An arginine flanked by prolines stands out from a loop of the target, the putative Se/S carrier protein-like domain-containing protein from Oscillospiraceae. The binder is a nanobody that lies along a neighbouring helix and strand. All structures and binding effects here are predicted by computer, with no experimental measurement behind them.

Target sequence: MGKSYLIIAKNTGQMMLVDKIMRDNGIKTEIVPAPPRPGMACTKAVKISDSGLSLGKQLLSEKKVEVNSIVADEALVLGAFINSKLN

Starting nanobody: DVQLQESGGGSVQAGGSLTLSCTASGLNVDNLFMGWYRQAPGKERELIATITPFGEAYYKDSVQGRFIITRDNTGDNTKSTVTLQMNRLKPEDTAVYYCNTYDVDTRKETWGQGTRVTVSS

The two are predicted to dock like this:
């Protein structure tokens, strides 16, 4: 029972760099559709498990890769649910 | 732990505008749903607007088109500020407005102390 996190890159080149950094350091990744956001060019996100999150964040910091955000995967489901109940 | 600082509010005549602000401070504010509830005298507290960790805004029908929620996070992921622009205010909008956060990672909810908004006829 593990949580997953979406690493939202600023563009496709950064997304590919993030993916490579994670995989090169033993963190399993999955490339998934990114949530739509204004002004973002990248339509894909790098998904990693909770077990890789601490190391993943450390690696990005050390390599000075500033991604847009790292968000729990559950936010996608909860957002849609809230919208359906609010209106 | 998330800490909230609310500002804004006050009194305005019907048709006027007000802006509420709420700043959340914490370790990972990118994982917060942030939003506003309001409670009018004698009524239950109701969710009126929320903005997701991805920046998507959702509104209750009674405020849709009049209220605008926006969000700005610092690059170091420690502060998130939401702003509620309230336009074409009606006496029915008179209430105490509460900033609310829900952290999807920790599943913890945090409430502001409330900001009074009075709209007179």
């Amino acid at each position: 029972m593990g949580k997953s996190y979406l690493i939202i890159a600023k563009n496709t080149g950064q997304m590919m760099l993030v993916d490579k950094i994670m995989r090169d350091n033993g963190i399993k990744t999955e490339i998934v559709p990114a949530p739509p956001r204004p002004g973002m060019a990248c339509t894909k996100a790098v998904k990693i498990s909770d077990s890789g999150l601490s190391l993943g964040k450390q690696l990005l910091s050390e390599k000075k890769v500033e991604v847009n955000s790292i968000v729990a995967d559950e936010a996608l489901v909860l957002g849609a649910f809230i919208n359906s109940k609010l209106n | 732990d998330v800490q909230l600082q609310e500002s804004g509010g006050g009194s305005v005549q019907a048709g006027g505008s007000l802006t509420l602000s709420c700043t959340a401070s914490g370790l990972n504010v990118d994982n917060l749903f942030m939003g506003w509830y309001r409670q009018a005298p004698g009524k239950e507290r109701e969710l009126i607007a929320t903005i997701t960790p991805f920046g998507e805004a959702y509104y209750k029908d009674s405020v849709q088109g009049r209220f605008i929620i926006t969000r700005d996070n610092t690059g170091d992921n420690t502060k998130s500020t939401v702003t509620l622009q309230m336009n074409r205010l009606k006496p029915e909008d008179t209430a105490v407005y509460y900033c609310n956060t829900y952290d999807v990672d920790t599943r913890k909810e945090t409430w502001g102390q409330g900001t009074r908004v009075t709209v007179s006829s």

Numbering runs sequentially along each chain rather than following an antibody scheme. Every swap is in the binder, and each design is compared with the parent, the best design so far.

What does Phe54Ile do in CDR2? The design is predicted to bind worse. The parent's ring sits in a hydrophobic pocket formed by target Leu6, Ile8, Pro35, Val71, Ala75 and Leu76, whereas the new design cannot be placed with confidence. Isoleucine is also nonpolar, but probably lacks the reach and flat shape to fill the pocket.

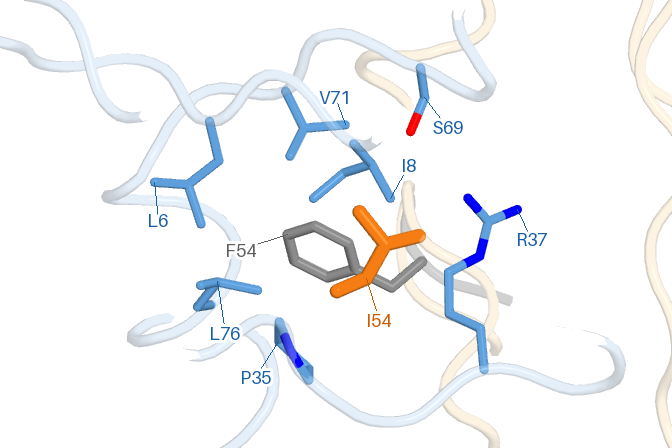
Phe54Ile near Leu6, Ile8, Pro35, Val71 and Leu76, with the old side chain gray, the new one orange and target residues blue. Throughout, dashed lines are the polar contacts of just the one model drawn; the text goes by what most predictions agree on, which may be fewer bonds.

How does Asn31Trp/Tyr102Trp fare? Predicted binding is reduced. In the parent, CDR1's Asn31 hydrogen-bonds to the backbone of target Ala72, and CDR3's Tyr102 grazes target Leu78. With two tryptophans, no reliable pose emerges. Either bulky ring could crowd the interface, and their effects cannot be separated.

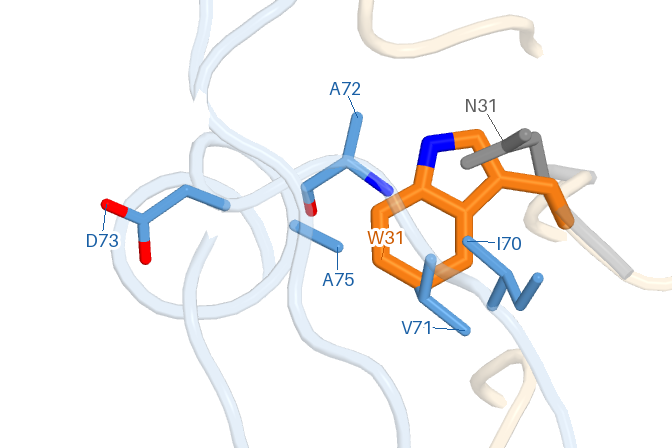
Asn31Trp laid onto the parent's pose, beside target Ile70, Val71 and Ala72.

And Asn28Tyr/Pro53Leu, spanning CDR1 and CDR2? The predicted effect is negative. Asn28 only brushes target Lys57 and Ile70, while Pro53 rests against target Val71 and Ala75. The new design's placement is uncertain. Losing proline's rigidity may unsettle CDR2, although the tyrosine could also be responsible.

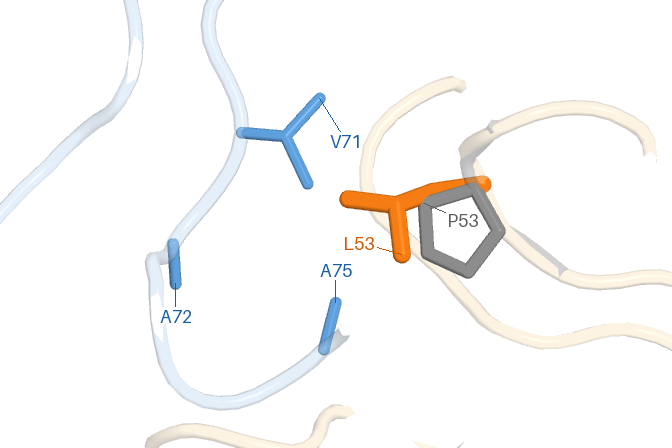
Pro53Leu laid onto the parent's pose, beside target Val71, Ala72 and Ala75.

What follows from Tyr59Asn, at the end of CDR2? It is predicted to impair binding. Tyr59 hydrogen-bonds to target Asn87 through its backbone, which asparagine could do too, yet the design has no dependable pose. The contacts do not explain this, though the ring may support the nanobody's own structure.

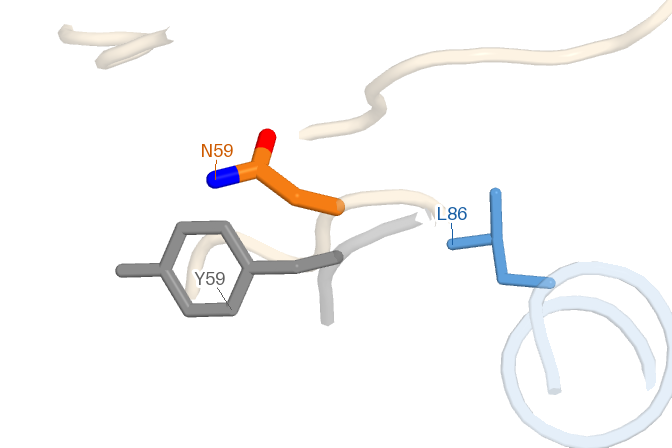
Tyr59Asn near target Leu86.

How does Phe54Glu compare with the parent? It is predicted to bind worse, and its position on the target is unresolved. A carboxylate is costly to bury among the nonpolar side chains that surround Phe54. Like isoleucine, glutamate also lacks the broad ring that seems to suit this pocket.

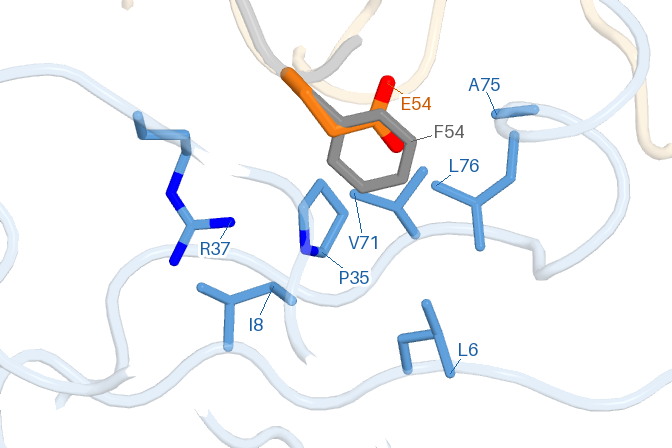
Phe54Glu laid onto the parent's pose, among target Leu6, Ile8, Pro35, Val71 and Leu76.

What about Val104Met in CDR3? Predicted binding is reduced. Valine lies against Ala75 and Leu78 on the target helix, but methionine yields no trustworthy arrangement. Its longer, more flexible chain may fit poorly where a compact one sits comfortably.

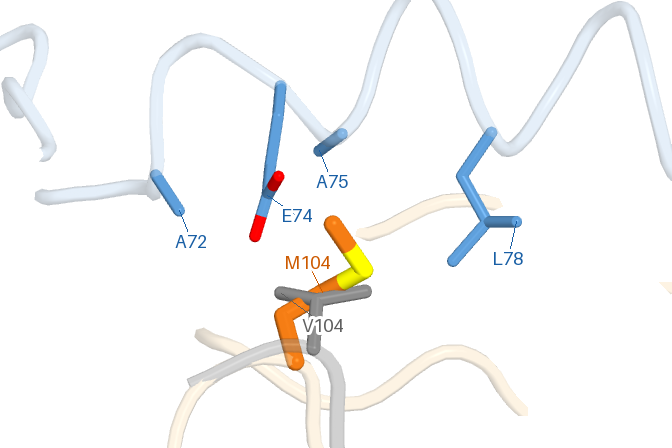
Val104Met beside target Glu74, Ala75 and Leu78.

What happens with Gly55Tyr in CDR2? This design is predicted to bind better. Glycine has no lasting target contact, whereas tyrosine lies against Arg37 and Pro38 of the target's loop, and binder Asn31 gains contact with target Val71. Aromatic faces pair well with arginine and proline, so the added surface plausibly explains the gain. Tyr55 is carried forward.

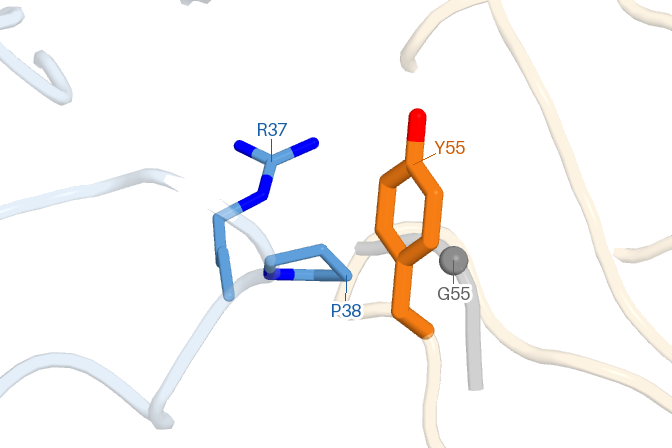
Gly55Tyr beside target Arg37 and Pro38.

What is the effect of Asn28Asp in CDR1? Predicted binding is improved. Asparagine has no steady partner in this parent, and aspartate just grazes target Lys57. Attraction between opposite charges may help, but so faint a contact leaves the reason uncertain. Asp28 joins Tyr55 in the parent.

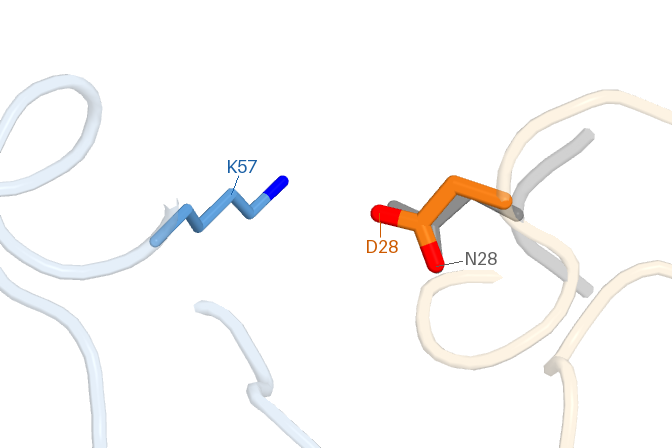
Asn28Asp near target Lys57.

How does the opposite exchange nearby, Asp30Asn, turn out? The design is predicted to bind far worse. Asparagine keeps aspartate's contact with target Ser69 and adds a hydrogen bond to target Arg37. Binder Phe54 and Val104 pick up target Arg37 and Leu78, respectively. However, binder Asn31 loses a hydrogen bond to the backbone of target Ile70, Pro53 loses target Val71, and Phe54 loses target Leu6. The loops appear to shift away from the strands, at a cost the new contacts do not repay.

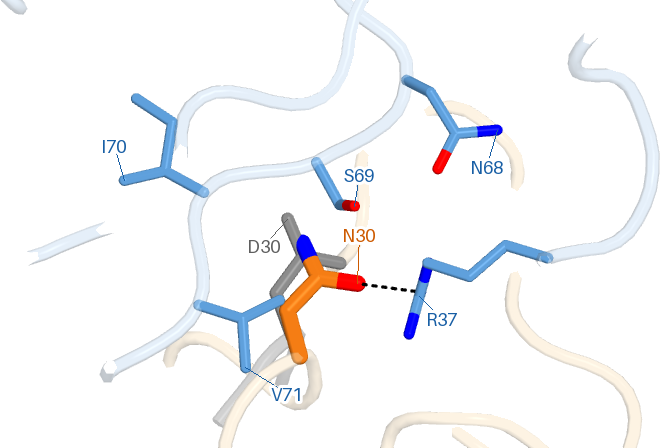
Asp30Asn near target Arg37, Ser69, Ile70 and Val71.

What does Asn31Ile do? The predicted effect is strongly negative. The parent's Asn31 hydrogen-bonds to the backbone of target Ile70 and Ala72 and touches Val71 between them. Isoleucine's side chain cannot make those bonds, and no convincing pose is found. This strand seems to need a small polar partner.

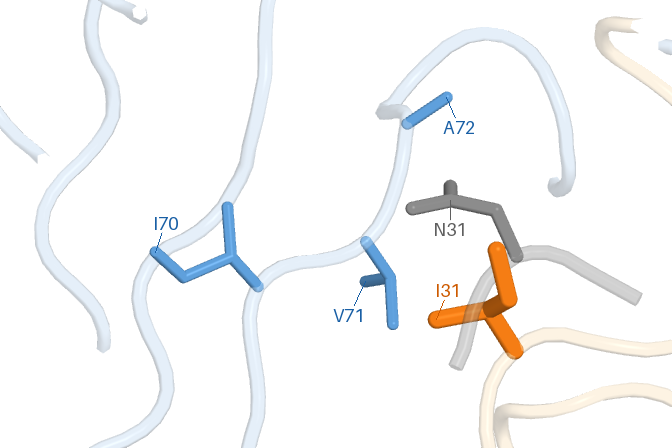
Asn31Ile beside target Ile70, Val71 and Ala72.

What comes of Tyr55Glu? Predicted binding is greatly reduced. Tyrosine rests against target Arg37, and although glutamate could in principle form a salt bridge there, the complex cannot be modelled reliably. The ring's broad surface appears to matter more than a complementary charge.

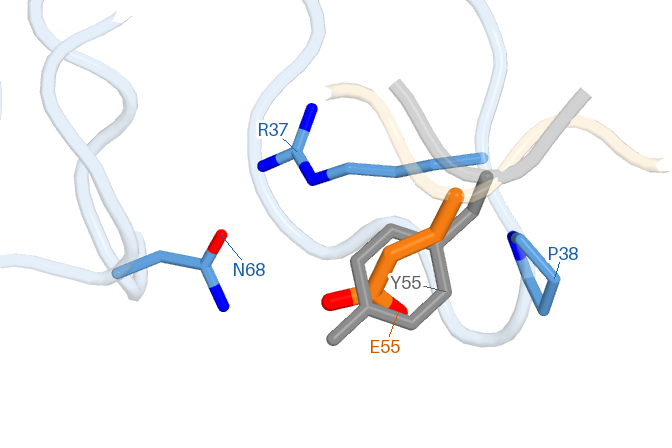
Tyr55Glu near target Arg37, Pro38 and Asn68.

How does Tyr55Asn/Tyr58Arg perform? It is predicted to impair binding severely. The swaps remove two CDR2 rings, one against target Arg37 and the other against Gly79 and Asn83 on the target helix, and the pose becomes uncertain. Losing either flat surface could hurt, so neither swap can be singled out.

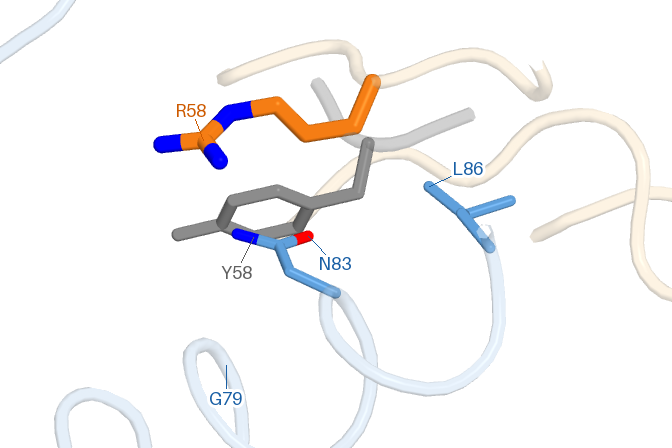
Tyr58Arg near target Gly79, Asn83 and Leu86.

What if Tyr55Gly restores the starting residue? The design is predicted to bind much worse. The contact with target Arg37 disappears, and glycine offers nothing in its place. Because this swap is made alone, it supports the inference that the ring itself contributes.

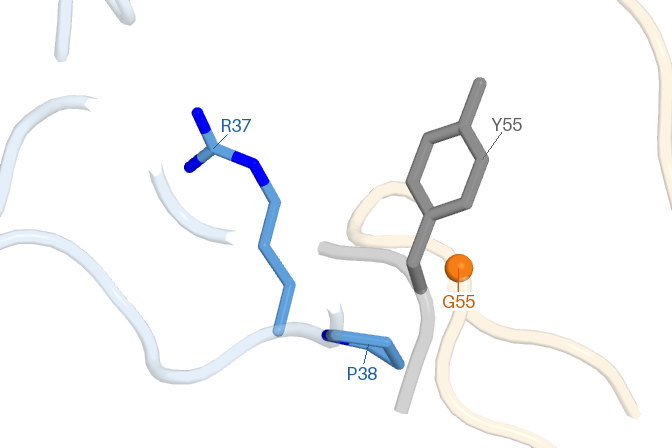
Tyr55Gly beside target Arg37 and Pro38.

Where does Met34Leu/Tyr58Phe lead? The predicted effect is strongly positive. Neither residue at CDR1 position 34 makes steady contact with the target, and Phe58 meets target Gly79 and Asn83 just as tyrosine does. The contacts therefore leave the gain unexplained. Leucine might settle the nanobody's core, or the ring might sit better without its hydroxyl, but neither swap is tested alone. Both pass into the parent.

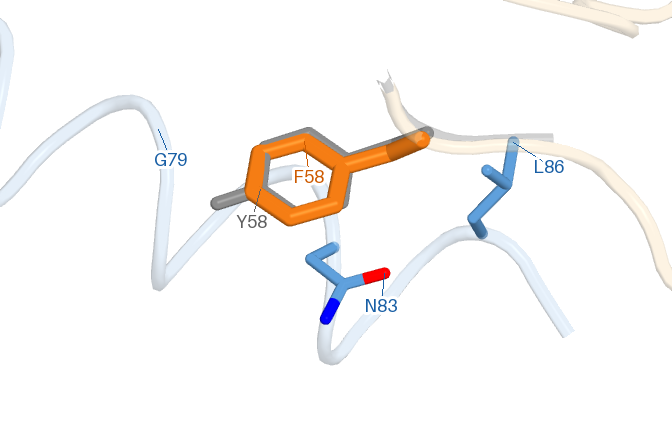
Tyr58Phe near target Gly79, Asn83 and Leu86.

What is the result of Phe33Leu/Phe54Tyr? Predicted binding falls sharply. In the parent, CDR1's Phe33 covers Ala75, Leu78, Gly79 and Ile82 of the target helix, and Phe54 fills the hydrophobic pocket. The new design has no well-defined pose. Leucine may cover too little of the helix, tyrosine may push a hydroxyl into nonpolar surroundings, or both may contribute.

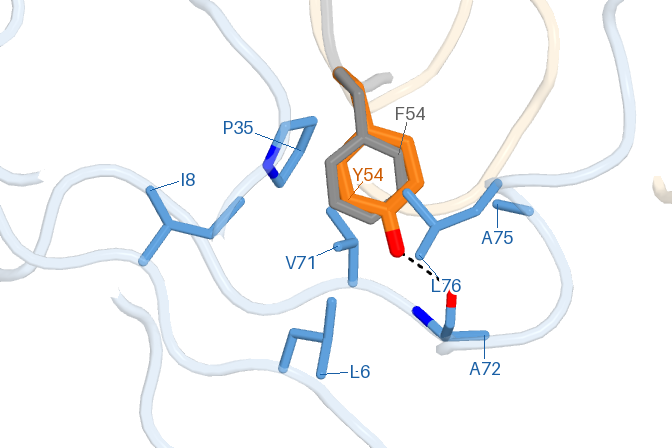
Phe54Tyr among target Leu6, Ile8, Pro35, Val71 and Leu76.

How does Asp105Ser in CDR3 compare? It is predicted to bind worse. Aspartate forms a salt bridge with target Lys3 and both touches and hydrogen-bonds to target Tyr5. Serine, shorter and uncharged, only skims Tyr5. Binder Val104 gains contact with target Ala75, apparently too little to compensate.

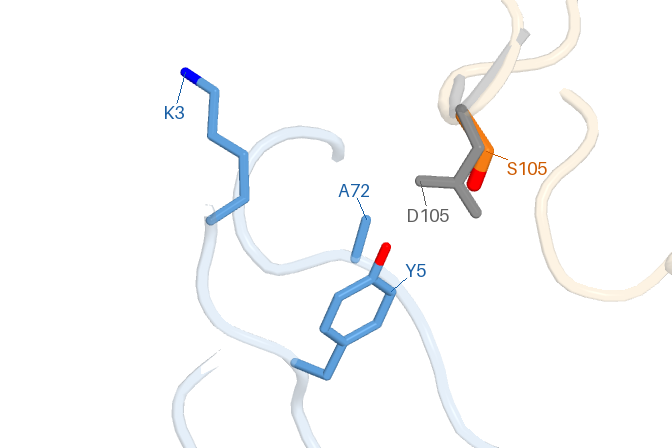
Asp105Ser near target Lys3 and Tyr5.

And what does Arg107Tyr do in the same loop? It is predicted to impair binding greatly. Arginine's salt bridge to target Glu74 is lost, and tyrosine finds no steady partner. Farther away, binder Asn31 loses its bond to the backbone of target Ile70, and binder Lys60 stops resting against target Leu86. The charge pair may thus help hold the whole nanobody in position.

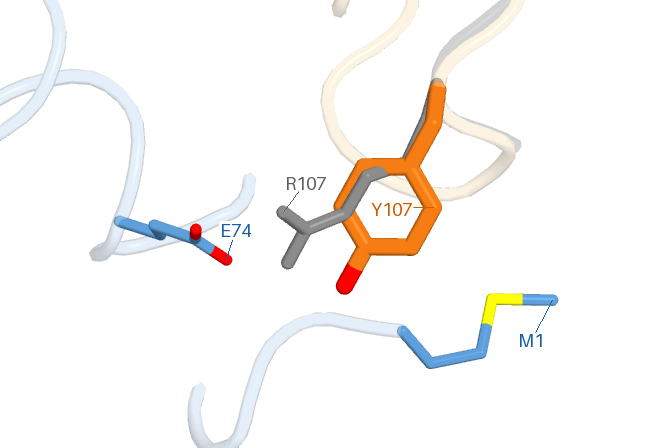
Arg107Tyr near target Met1 and Glu74.

The best design overall carries Asn28Asp/Met34Leu/Gly55Tyr/Tyr58Phe. It is predicted to bind far better than the starting nanobody, and its interface is modelled with confidence.

Final nanobody: DVQLQESGGGSVQAGGSLTLSCTASGLDVDNLFLGWYRQAPGKERELIATITPFYEAFYKDSVQGRFIITRDNTGDNTKSTVTLQMNRLKPEDTAVYYCNTYDVDTRKETWGQGTRVTVSS

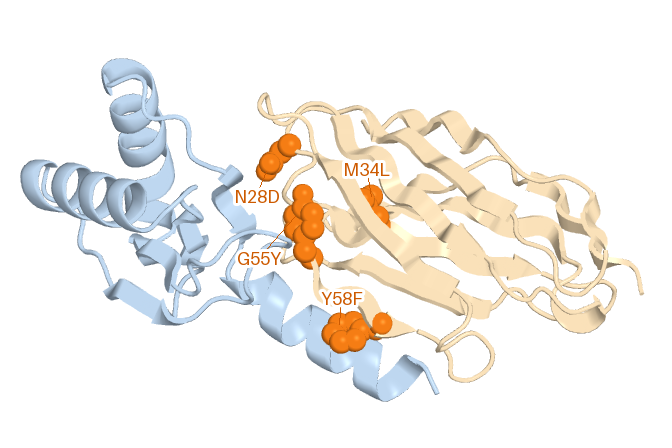
The final complex, with the target pale blue, the binder pale orange and the side chains that differ from the start as orange spheres.

For this target, the predictions favor a hydrophobic centre with aromatic side chains: binder Phe54 in the pocket around target Leu6, Ile8 and Val71, and Tyr55 against target Arg37 and Pro38. Phe33 and Phe58 cover the target helix, although neither is tested alone, and Leu34 accompanies Phe58 in their shared predicted gain. Around that centre, the predictions favor specific polar partners: Asn31 for the backbone of target Ile70 and Ala72, Asp105 for target Lys3 and Tyr5, and Arg107 for target Glu74. They also prefer aspartate to asparagine at binder positions 28 and 30, a compact valine at 104 and tyrosine at 59.

The changes they disfavor are removing the ring at binder position 54 or 55, putting charge into the hydrophobic pocket, replacing Asn31 with a nonpolar residue, and breaking either CDR3 salt bridge. A new hydrogen bond is also a poor trade, in these predictions, when it comes with lost contacts along the target's strands.